# Editing a minibinder against a Crinkler effector domain protein

The target is the Crinkler effector protein N-terminal domain-containing protein from Amanita muscaria.

Target sequence: MSRKLNLNCLVFGDDTIFSVQIRRTESVDVLKKVIKRKKKPAFDHIPADKLTLWKVSFSVTPSLREDLSKHEFVDEESLSPVAKLSGIFSQAPIRENLHIVVKVSPTALRMNAFVASPVIHPAPPPVLYSQTVVLCAR

Starting minibinder: SNYVTFRVRGEELRVSYVRIIDAIYEAKKNKESSVKVGPYEIRLRLDRKDDRVRFRVELYEGDRLLAAREGEFPKGYNSIILYFIAAFLMLLN

The two are predicted to dock like this:
Amino acid sequence: MSRKLNLNCLVFGDDTIFSVQIRRTESVDVLKKVIKRKKKPAFDHIPADKLTLWKVSFSVTPSLREDLSKHEFVDEESLSPVAKLSGIFSQAPIRENLHIVVKVSPTALRMNAFVASPVIHPAPPPVLYSQTVVLCAR
Amino acid sequence: SNYVTFRVRGEELRVSYVRIIDAIYEAKKNKESSVKVGPYEIRLRLDRKDDRVRFRVELYEGDRLLAAREGEFPKGYNSIILYFIAAFLMLLN
């Protein structure tokens, strides 16, 4: 069995599957860091520990988005950051399948720097102002 | 997990990620889309130019704008737009 895994990953909501290579001896927390690096610069402002990963096995077909929409991502089934990939992928995954789904904690996006541009609600009641958020891909 | 839960004026509401994703795709095709959640409407507007996407999300109650947020993102990052909308909703408290 190869020392390295090739894992096909998808950030939930994206169209583009990307592949990462990682040693079987690494843990999920390292996998999150590898995924974040692969998604540079879009994920530069997101701490790796704000990524939640699920192991999946879906065929990569035109129906994939529908298949994912029907799937229940249960929080208790998400991958523990300390789990070793050799335990998660004890058998070699099917090469052409999707293996990992990534979700980003919405609060991670709240923690980013904002360029404020208030949108004033008509009075009354003006209860909220909005901000312009510019993701600086650097 | 499959829903964004948010609160407006003490009322708790939820909207599935799938509905938000579908609205993002529609806005990519038609520049705009909307999602109704109870008495509220989440309106999306998307403008693509070159390698950038400008995105605006608004929350309405009837004709009244309650909140809005804008962002600008590189193309190919629909997930960032999804989580941007989720964060917008979660910040409404």

All structures and binding effects described here come from prediction, and none has been measured.

1. What happens with alanine in place of Phe73, on the binder's sixth strand? Predicted affinity is much higher, and this mutant becomes the best design so far. Neither side chain keeps steady contact with the target, so the effect is probably indirect. The binder settles differently: its Tyr77 now rests against target Lys39 and Phe43, and its Asn2 against target Glu72, while its Tyr83 loses a hydrogen bond to the backbone of target Phe12.

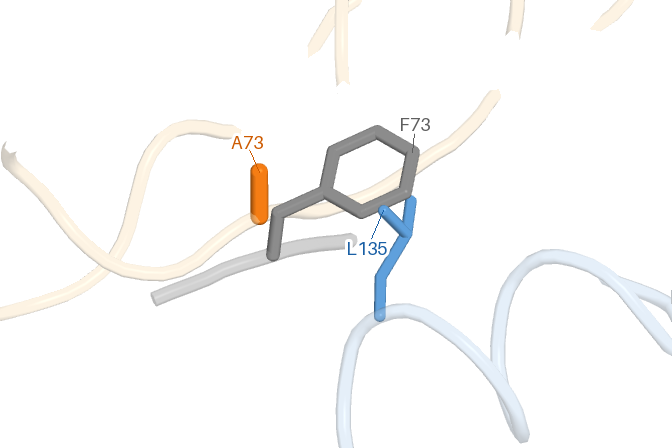
Alanine in place of binder Phe73 with target Leu135, showing the old side chain in gray, the new one in orange and the target in blue. These views use one predicted model apiece and draw its polar contacts as dashes; only those that persist from model to model count as bonds in the text.

2. How does valine in place of Tyr17, in the binder's first helix, fare? Predicted binding is much weaker, so tyrosine stays. The tyrosine only grazes target Phe12 and Pro106, whereas valine sits against Phe12, but the binder adopts a different placement altogether. The larger ring may help maintain the original arrangement, and a closer local contact evidently does not make up for its removal.

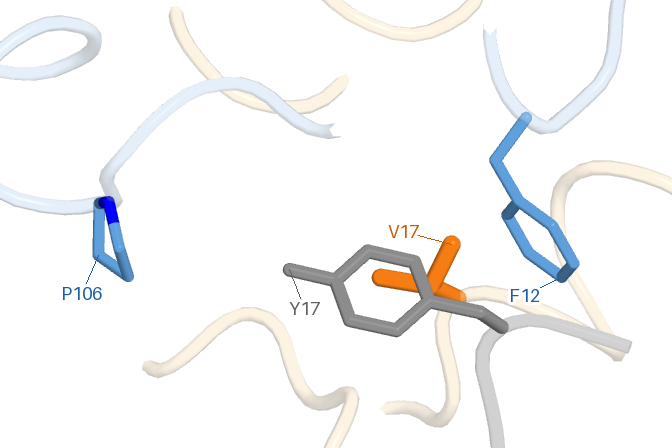
Valine in place of binder Tyr17, with target Phe12 and Pro106.

3. What does methionine in place of Asn78 do at the start of the binder's second helix? The modelled interaction gets much weaker, and the edit is dropped. Both residues hydrogen-bond to target Asp14 through their backbone, but the binder moves and its Tyr77 loses contact with target Phe43. A short polar side chain may suit this helix start better than a long, greasy one.

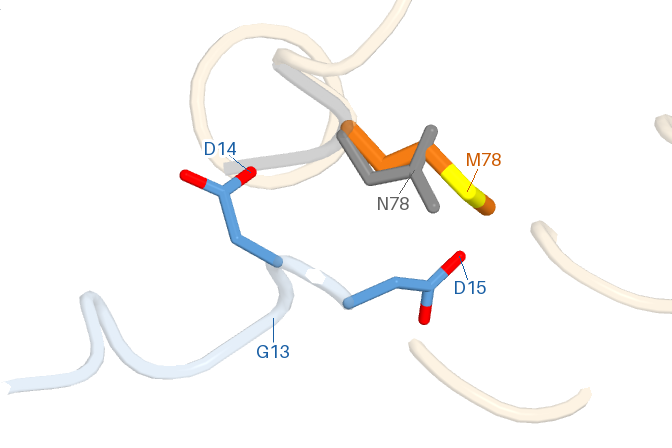
Methionine in place of binder Asn78, with target Gly13, Asp14 and Asp15.

4. What comes of arginine in place of Glu72, a charge reversal on the binder's sixth strand? Predicted affinity is about the same, and the best design so far stands. Glutamate brushes target Leu135 and Cys136, while arginine finds no lasting partner. Elsewhere, binder Asp22 forms a salt bridge with target Arg65 and binder Phe84 meets target Met111, without a net benefit.

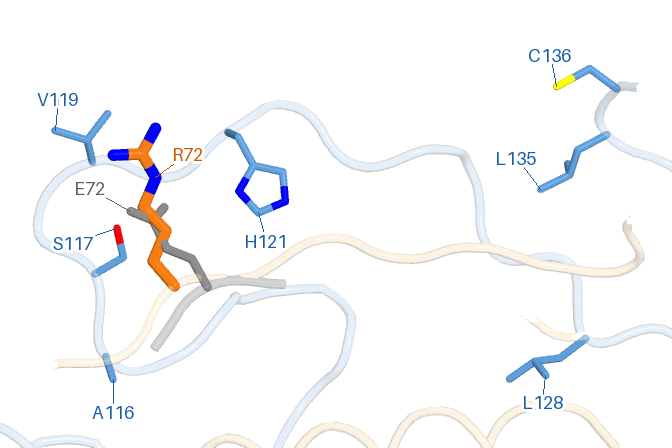
Arginine in place of binder Glu72, with target residues including Leu135 and Cys136.

5. Does valine in place of Arg52, on the binder's fifth strand, make a difference? Predicted binding is essentially unchanged, so the edit is left out. Valine removes a positive charge near target Arg138 and makes no steady contact itself. Any relief from repulsion may be offset as binder Ser1 loses its hydrogen bond to the backbone of target Phe73 and binder Ile80 leaves target Phe43.

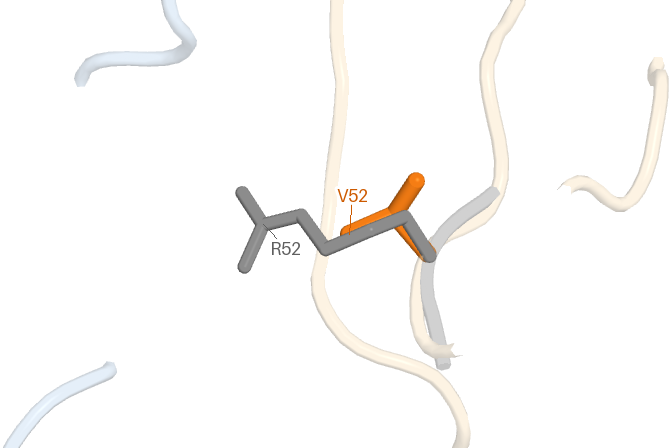
Valine in place of binder Arg52, with the old binder overlaid on the new pose and no target residue near enough to draw.

6. What about histidine in place of Arg69, on the binder's sixth strand? The modelled interaction holds about level, and arginine is retained. Arginine lies against target Tyr129, whereas histidine lies against target Ala113 in a somewhat altered placement. Trading one neighbor for another at no apparent cost suggests that neither contact is essential.

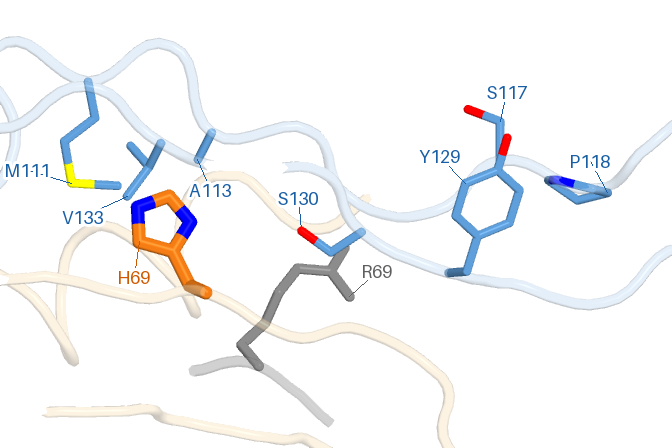
Histidine in place of binder Arg69, with target residues including Ala113 and Tyr129.

7. How does the binder respond to serine in place of Arg64, also on its sixth strand? The mutant is predicted to bind about as tightly as the best design so far, which it does not replace. Neither residue has a steady target partner in this comparison. Binder Asp22 gains a salt bridge to target Arg65 while binder Ile80 loses touch with target Phe43, changes that may cancel.

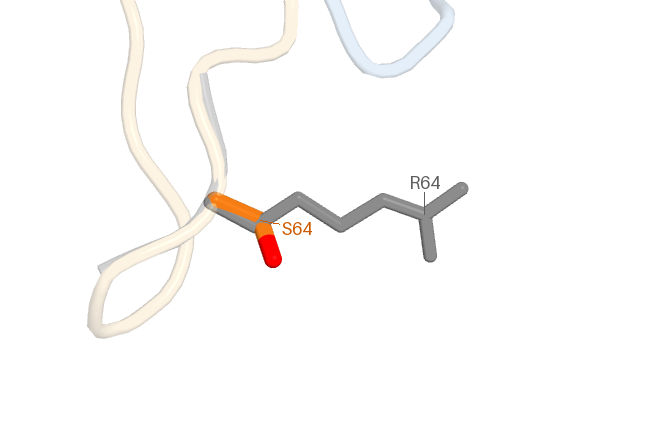
Serine in place of binder Arg64, with the old binder superimposed on the new pose and no target residue within drawing range.

8. What follows from lysine in place of Arg56, on the binder's fifth strand? Predicted affinity shows no clear change, and the edit is set aside. Arginine only skims target Pro124, and lysine keeps the charge without a persistent contact. Binder Ser1 loses its hydrogen bond to the backbone of target Phe73, so that bond appears dispensable here.

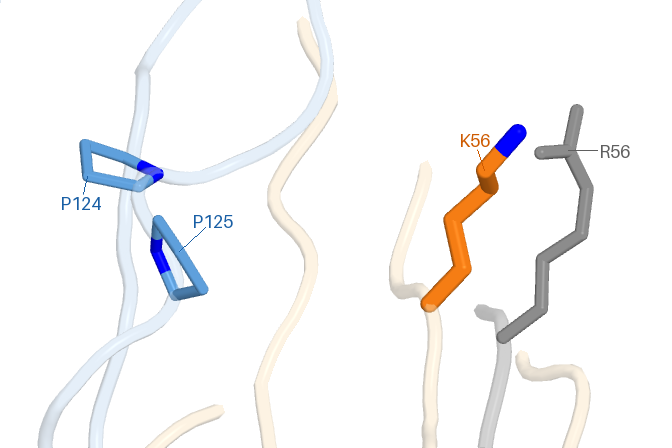
Lysine in place of binder Arg56, with target Pro124 and Pro125.

9. What is the effect of tryptophan in place of Ala68, on the binder's sixth strand? Predicted binding stays much as it was, so alanine remains. Alanine just reaches target Val119, while the large indole ring lies against target Leu128. Meanwhile, binder Ser1 loses a hydrogen bond to target Asp75. An added hydrophobic contact need not pay off when the rest of the binder moves too.

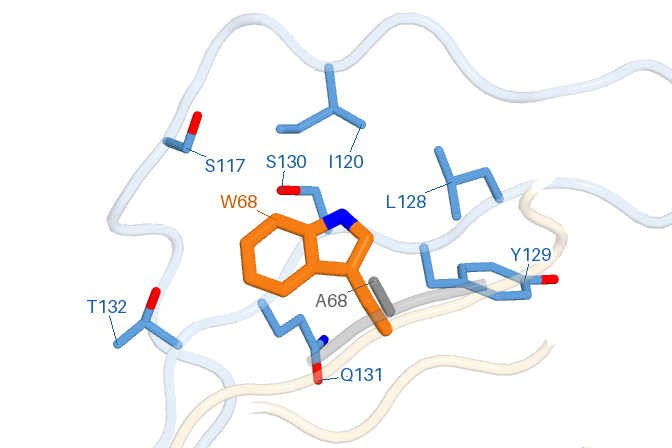
Tryptophan in place of binder Ala68, with target residues including Leu128 and Tyr129.

10. How does histidine in place of Asn2, in the binder's N-terminal loop, turn out? Predicted affinity decreases sharply, and asparagine stays. Asparagine nestles against target Glu72 and Phe73 and hydrogen-bonds to the Phe73 backbone. Histidine keeps the Phe73 interactions and adds hydrogen bonds to target Lys103 and the His71 backbone.

However, binder Ser1 loses its bonds to target Asp75 and Lys103, and binder Tyr83 leaves Lys103, though it regains its bond to the target's Phe12 backbone. The ring seems to gain its own contacts at the expense of others.

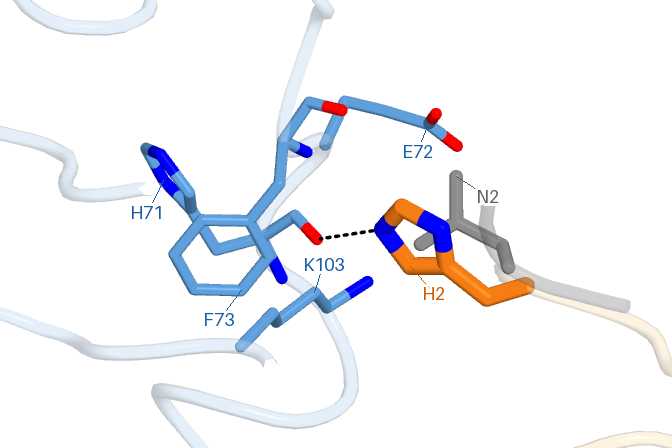
Histidine in place of binder Asn2, with target His71, Glu72, Phe73 and Lys103.

11. What does arginine in place of Tyr25 bring to the binder's first helix? Predicted affinity increases, making this mutant the best design so far. Tyrosine hydrogen-bonds to target Asp15 and leans on both Asp15 and Arg65. Arginine forms a salt bridge with Asp15, hydrogen-bonds to the backbone of target Gly13 and still leans on Arg65. Pairing with this acidic loop probably outweighs both the nearby like charge and the lost contact between binder Ile21 and target Phe12.

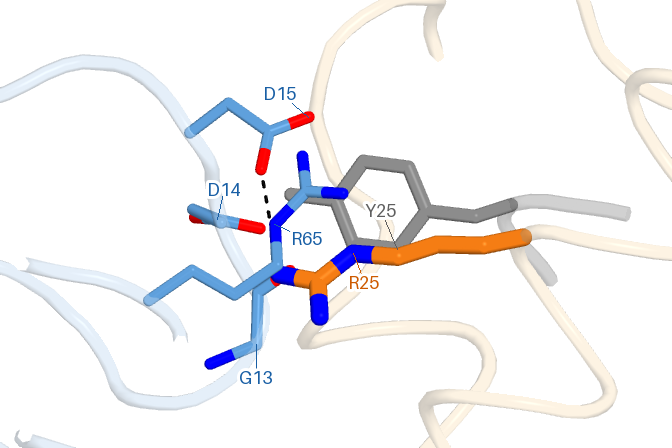
Arginine in place of binder Tyr25, with target Gly13, Asp14, Asp15 and Arg65.

12. How does tyrosine in place of Arg52, on the binder's fifth strand, compare? The modelled interaction is about as strong as before, and the edit is not kept. The binder adjusts its position, but neither arginine nor tyrosine engages the target consistently. Together with the valine mutant, this suggests that the position contributes little to the interface.

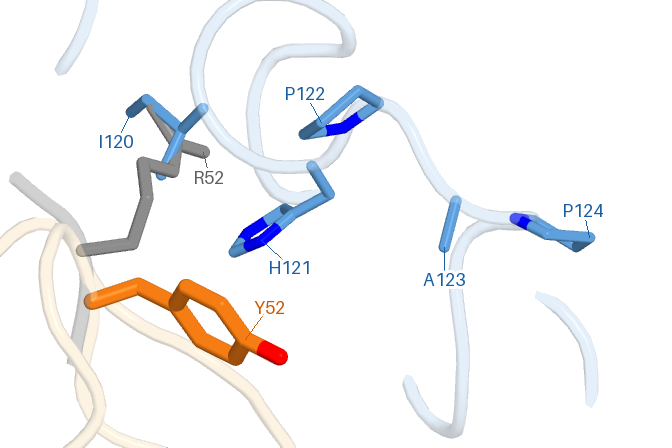
Tyrosine in place of binder Arg52, with the target stretch from Ile120 to Pro124.

13. What happens with alanine in place of Asn2, near the binder's N-terminus? This mutant is predicted to bind far more weakly and is discarded. Alanine gives up asparagine's contacts with target Glu72 and Phe73, including the hydrogen bond, and only grazes target Lys103.

Binder Tyr77, Leu82 and Tyr83 also part from target Phe43, Phe12 and Lys103, respectively. New contacts from binder Met90 to target Thr107 and binder Leu91 to target Met111 do not compensate. Considering histidine too, asparagine's particular size and polarity may help seat the whole binder.

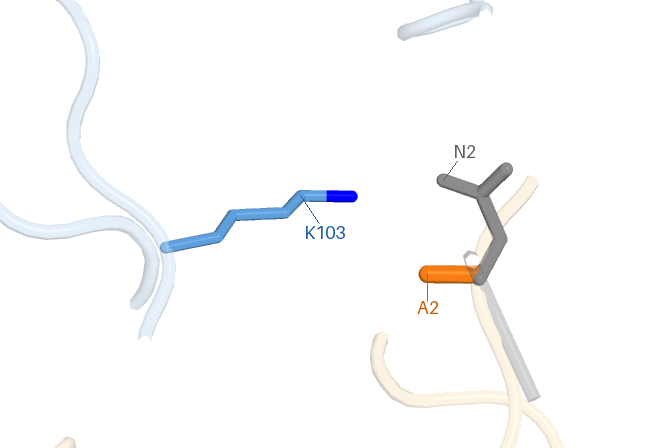
Alanine in place of binder Asn2, with target Lys103 and the old binder overlaid on the new pose.

14. What does arginine in place of Glu72 do now that the binder carries Arg25? Predicted affinity hardly moves, so glutamate remains. Here glutamate has no steady partner, and arginine makes only glancing contact with target Val134 and Leu135. Those hydrophobic neighbors offer no charge to pair with, which may explain why either sign is tolerated.

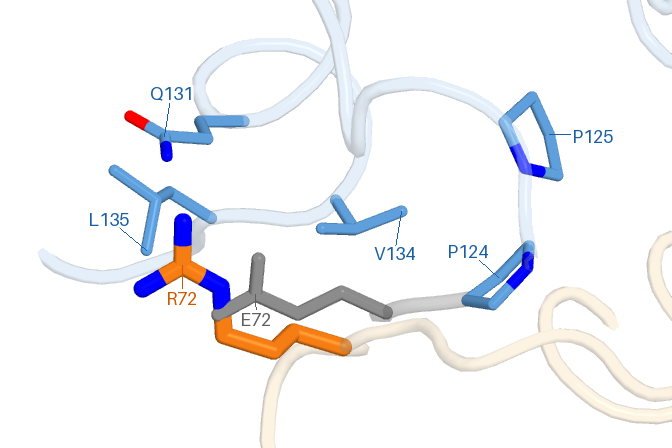
Arginine in place of binder Glu72, with target residues including Val134 and Leu135.

15. What comes of leucine in place of Ile80, in the binder's second helix? Predicted binding is stronger, and the mutant takes over as the best design so far. Isoleucine touches target Ala42 and Phe43, while leucine keeps only Phe43, so the contacts alone do not explain the gain. Leucine branches farther from the backbone and generally suits helices better, which may improve the fit against that aromatic ring.

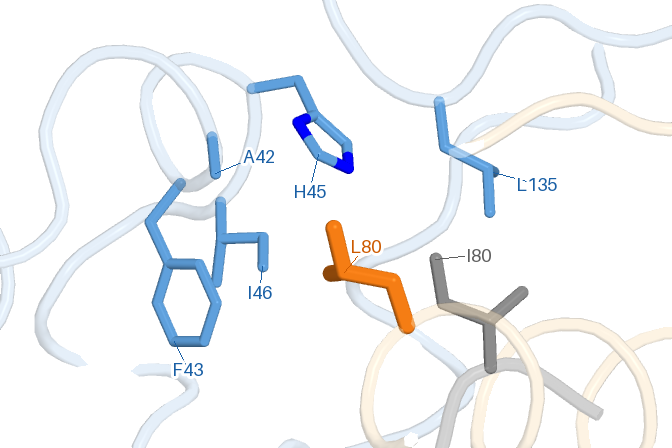
Leucine in place of binder Ile80, with target residues including Ala42 and Phe43.

16. How does tyrosine in place of Ser1, the binder's first residue, fare? Predicted affinity is lower, so serine stays. Both keep a hydrogen bond from their backbone to target Lys103, but serine tucks against target Trp54, whereas tyrosine lies against target Asp75. The bulky ring may be unable to occupy the spot that serine fills.

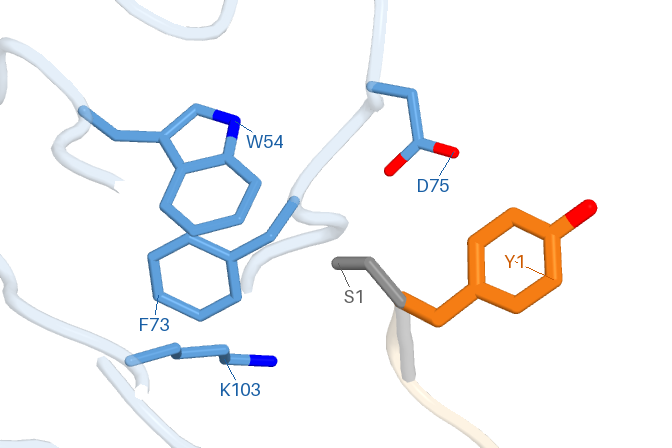
Tyrosine in place of binder Ser1, with target Trp54, Phe73, Asp75 and Lys103.

17. What does tyrosine in place of Arg52 do in a binder that now has Leu80? Predicted binding is about equal to that of the best design so far, which is retained. Once again, neither side chain holds a contact with the target. Binder Phe84 comes to rest against target Phe114 as the placement changes, with no evident reward.

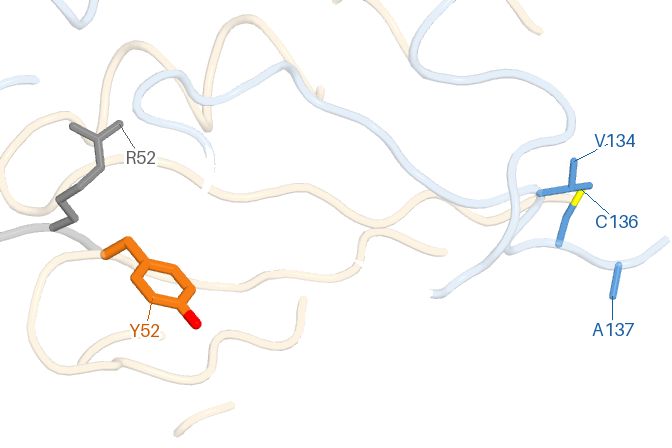
Tyrosine in place of binder Arg52, with target Val134, Cys136 and Ala137.

18. What is the effect of glycine in place of Met90, late in the binder's second helix? The modelled interaction gets far weaker, and methionine is kept. Methionine rests on target Pro106, a contact that glycine does not maintain. Binder Ala87 also leaves Pro106, while binder Leu82 and Tyr83 separate from target Phe12 and Lys103. Losing the hydrophobic side chain and adding backbone flexibility probably loosen the helix along its length.

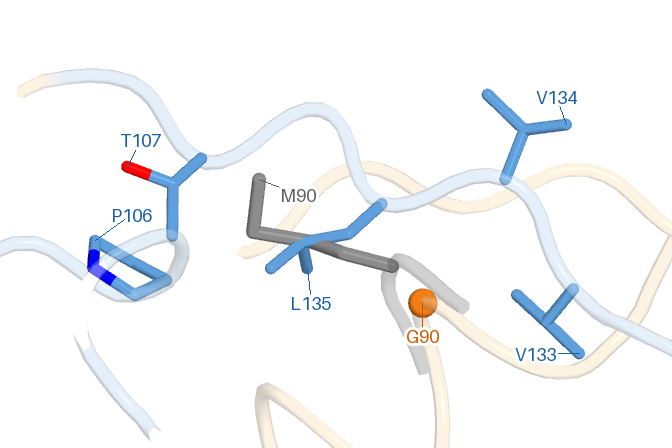
Glycine in place of binder Met90, with target residues including Pro106 and Thr107.

19. What about glutamine in place of Asn78, at the start of the binder's second helix? Predicted affinity decreases, and the edit is not adopted. Glutamine preserves the backbone hydrogen bond to target Asp14, and also touches target Gly13 and bonds to its backbone. Elsewhere, binder Ser1, Asn2 and Tyr17 gain interactions with target Lys103, His71 and Phe12, respectively, but Asn2 no longer nestles against target Phe73. As with methionine, the longer side chain may disturb how the helix sits.

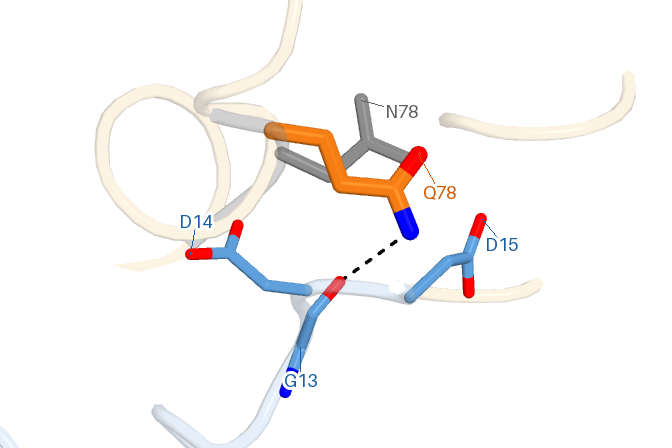
Glutamine in place of binder Asn78, with target Gly13, Asp14 and Asp15.

The best design overall comes from mutant 15 and carries alanine in place of Phe73, arginine in place of Tyr25 and leucine in place of Ile80. It is predicted to bind much more tightly than the starting design, and its interface is modelled with confidence.

Final minibinder: SNYVTFRVRGEELRVSYVRIIDAIREAKKNKESSVKVGPYEIRLRLDRKDDRVRFRVELYEGDRLLAAREGEAPKGYNSLILYFIAAFLMLLN

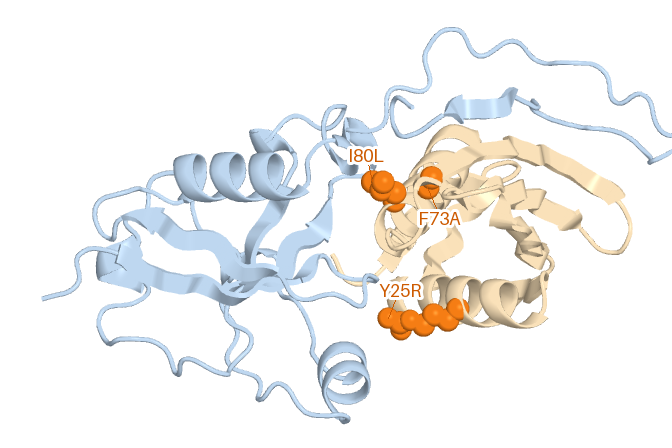
The whole final complex, with the target in pale blue, the binder in pale orange and the side chains that differ from the start as orange spheres.

The predictions favor a binder whose second helix presents a mostly hydrophobic face to this target. Binder Leu80 meets target Phe43, Leu82 meets Phe12, and Tyr83 meets Lys103 and Val104. Binder Ala86, Ala87 and Met90 cover target Pro106, while Phe84 and Leu91 reach target Met111. Just before the helix, binder Tyr77 lies against target Lys39, Ala42 and Phe43.

Around that face, the predictions favor well-fitted polar residues. Binder Asn78 and Ser79 hydrogen-bond to target Asp14, and binder Arg25 pairs with target Asp15. At the binder's N-terminus, small Ser1 fits by target Trp54 and Lys103, and Asn2 by target Glu72 and Phe73. Away from the contacts, alanine is favored over phenylalanine at binder position 73, while the edits tried at 52, 56, 64, 68, 69 and 72 make little difference.

The predicted outcomes argue against tyrosine at binder position 1, histidine or alanine at 2, valine at 17, longer side chains at 78 and glycine at 90. They also discourage adding a local contact at the cost of unseating the N-terminus or the second helix.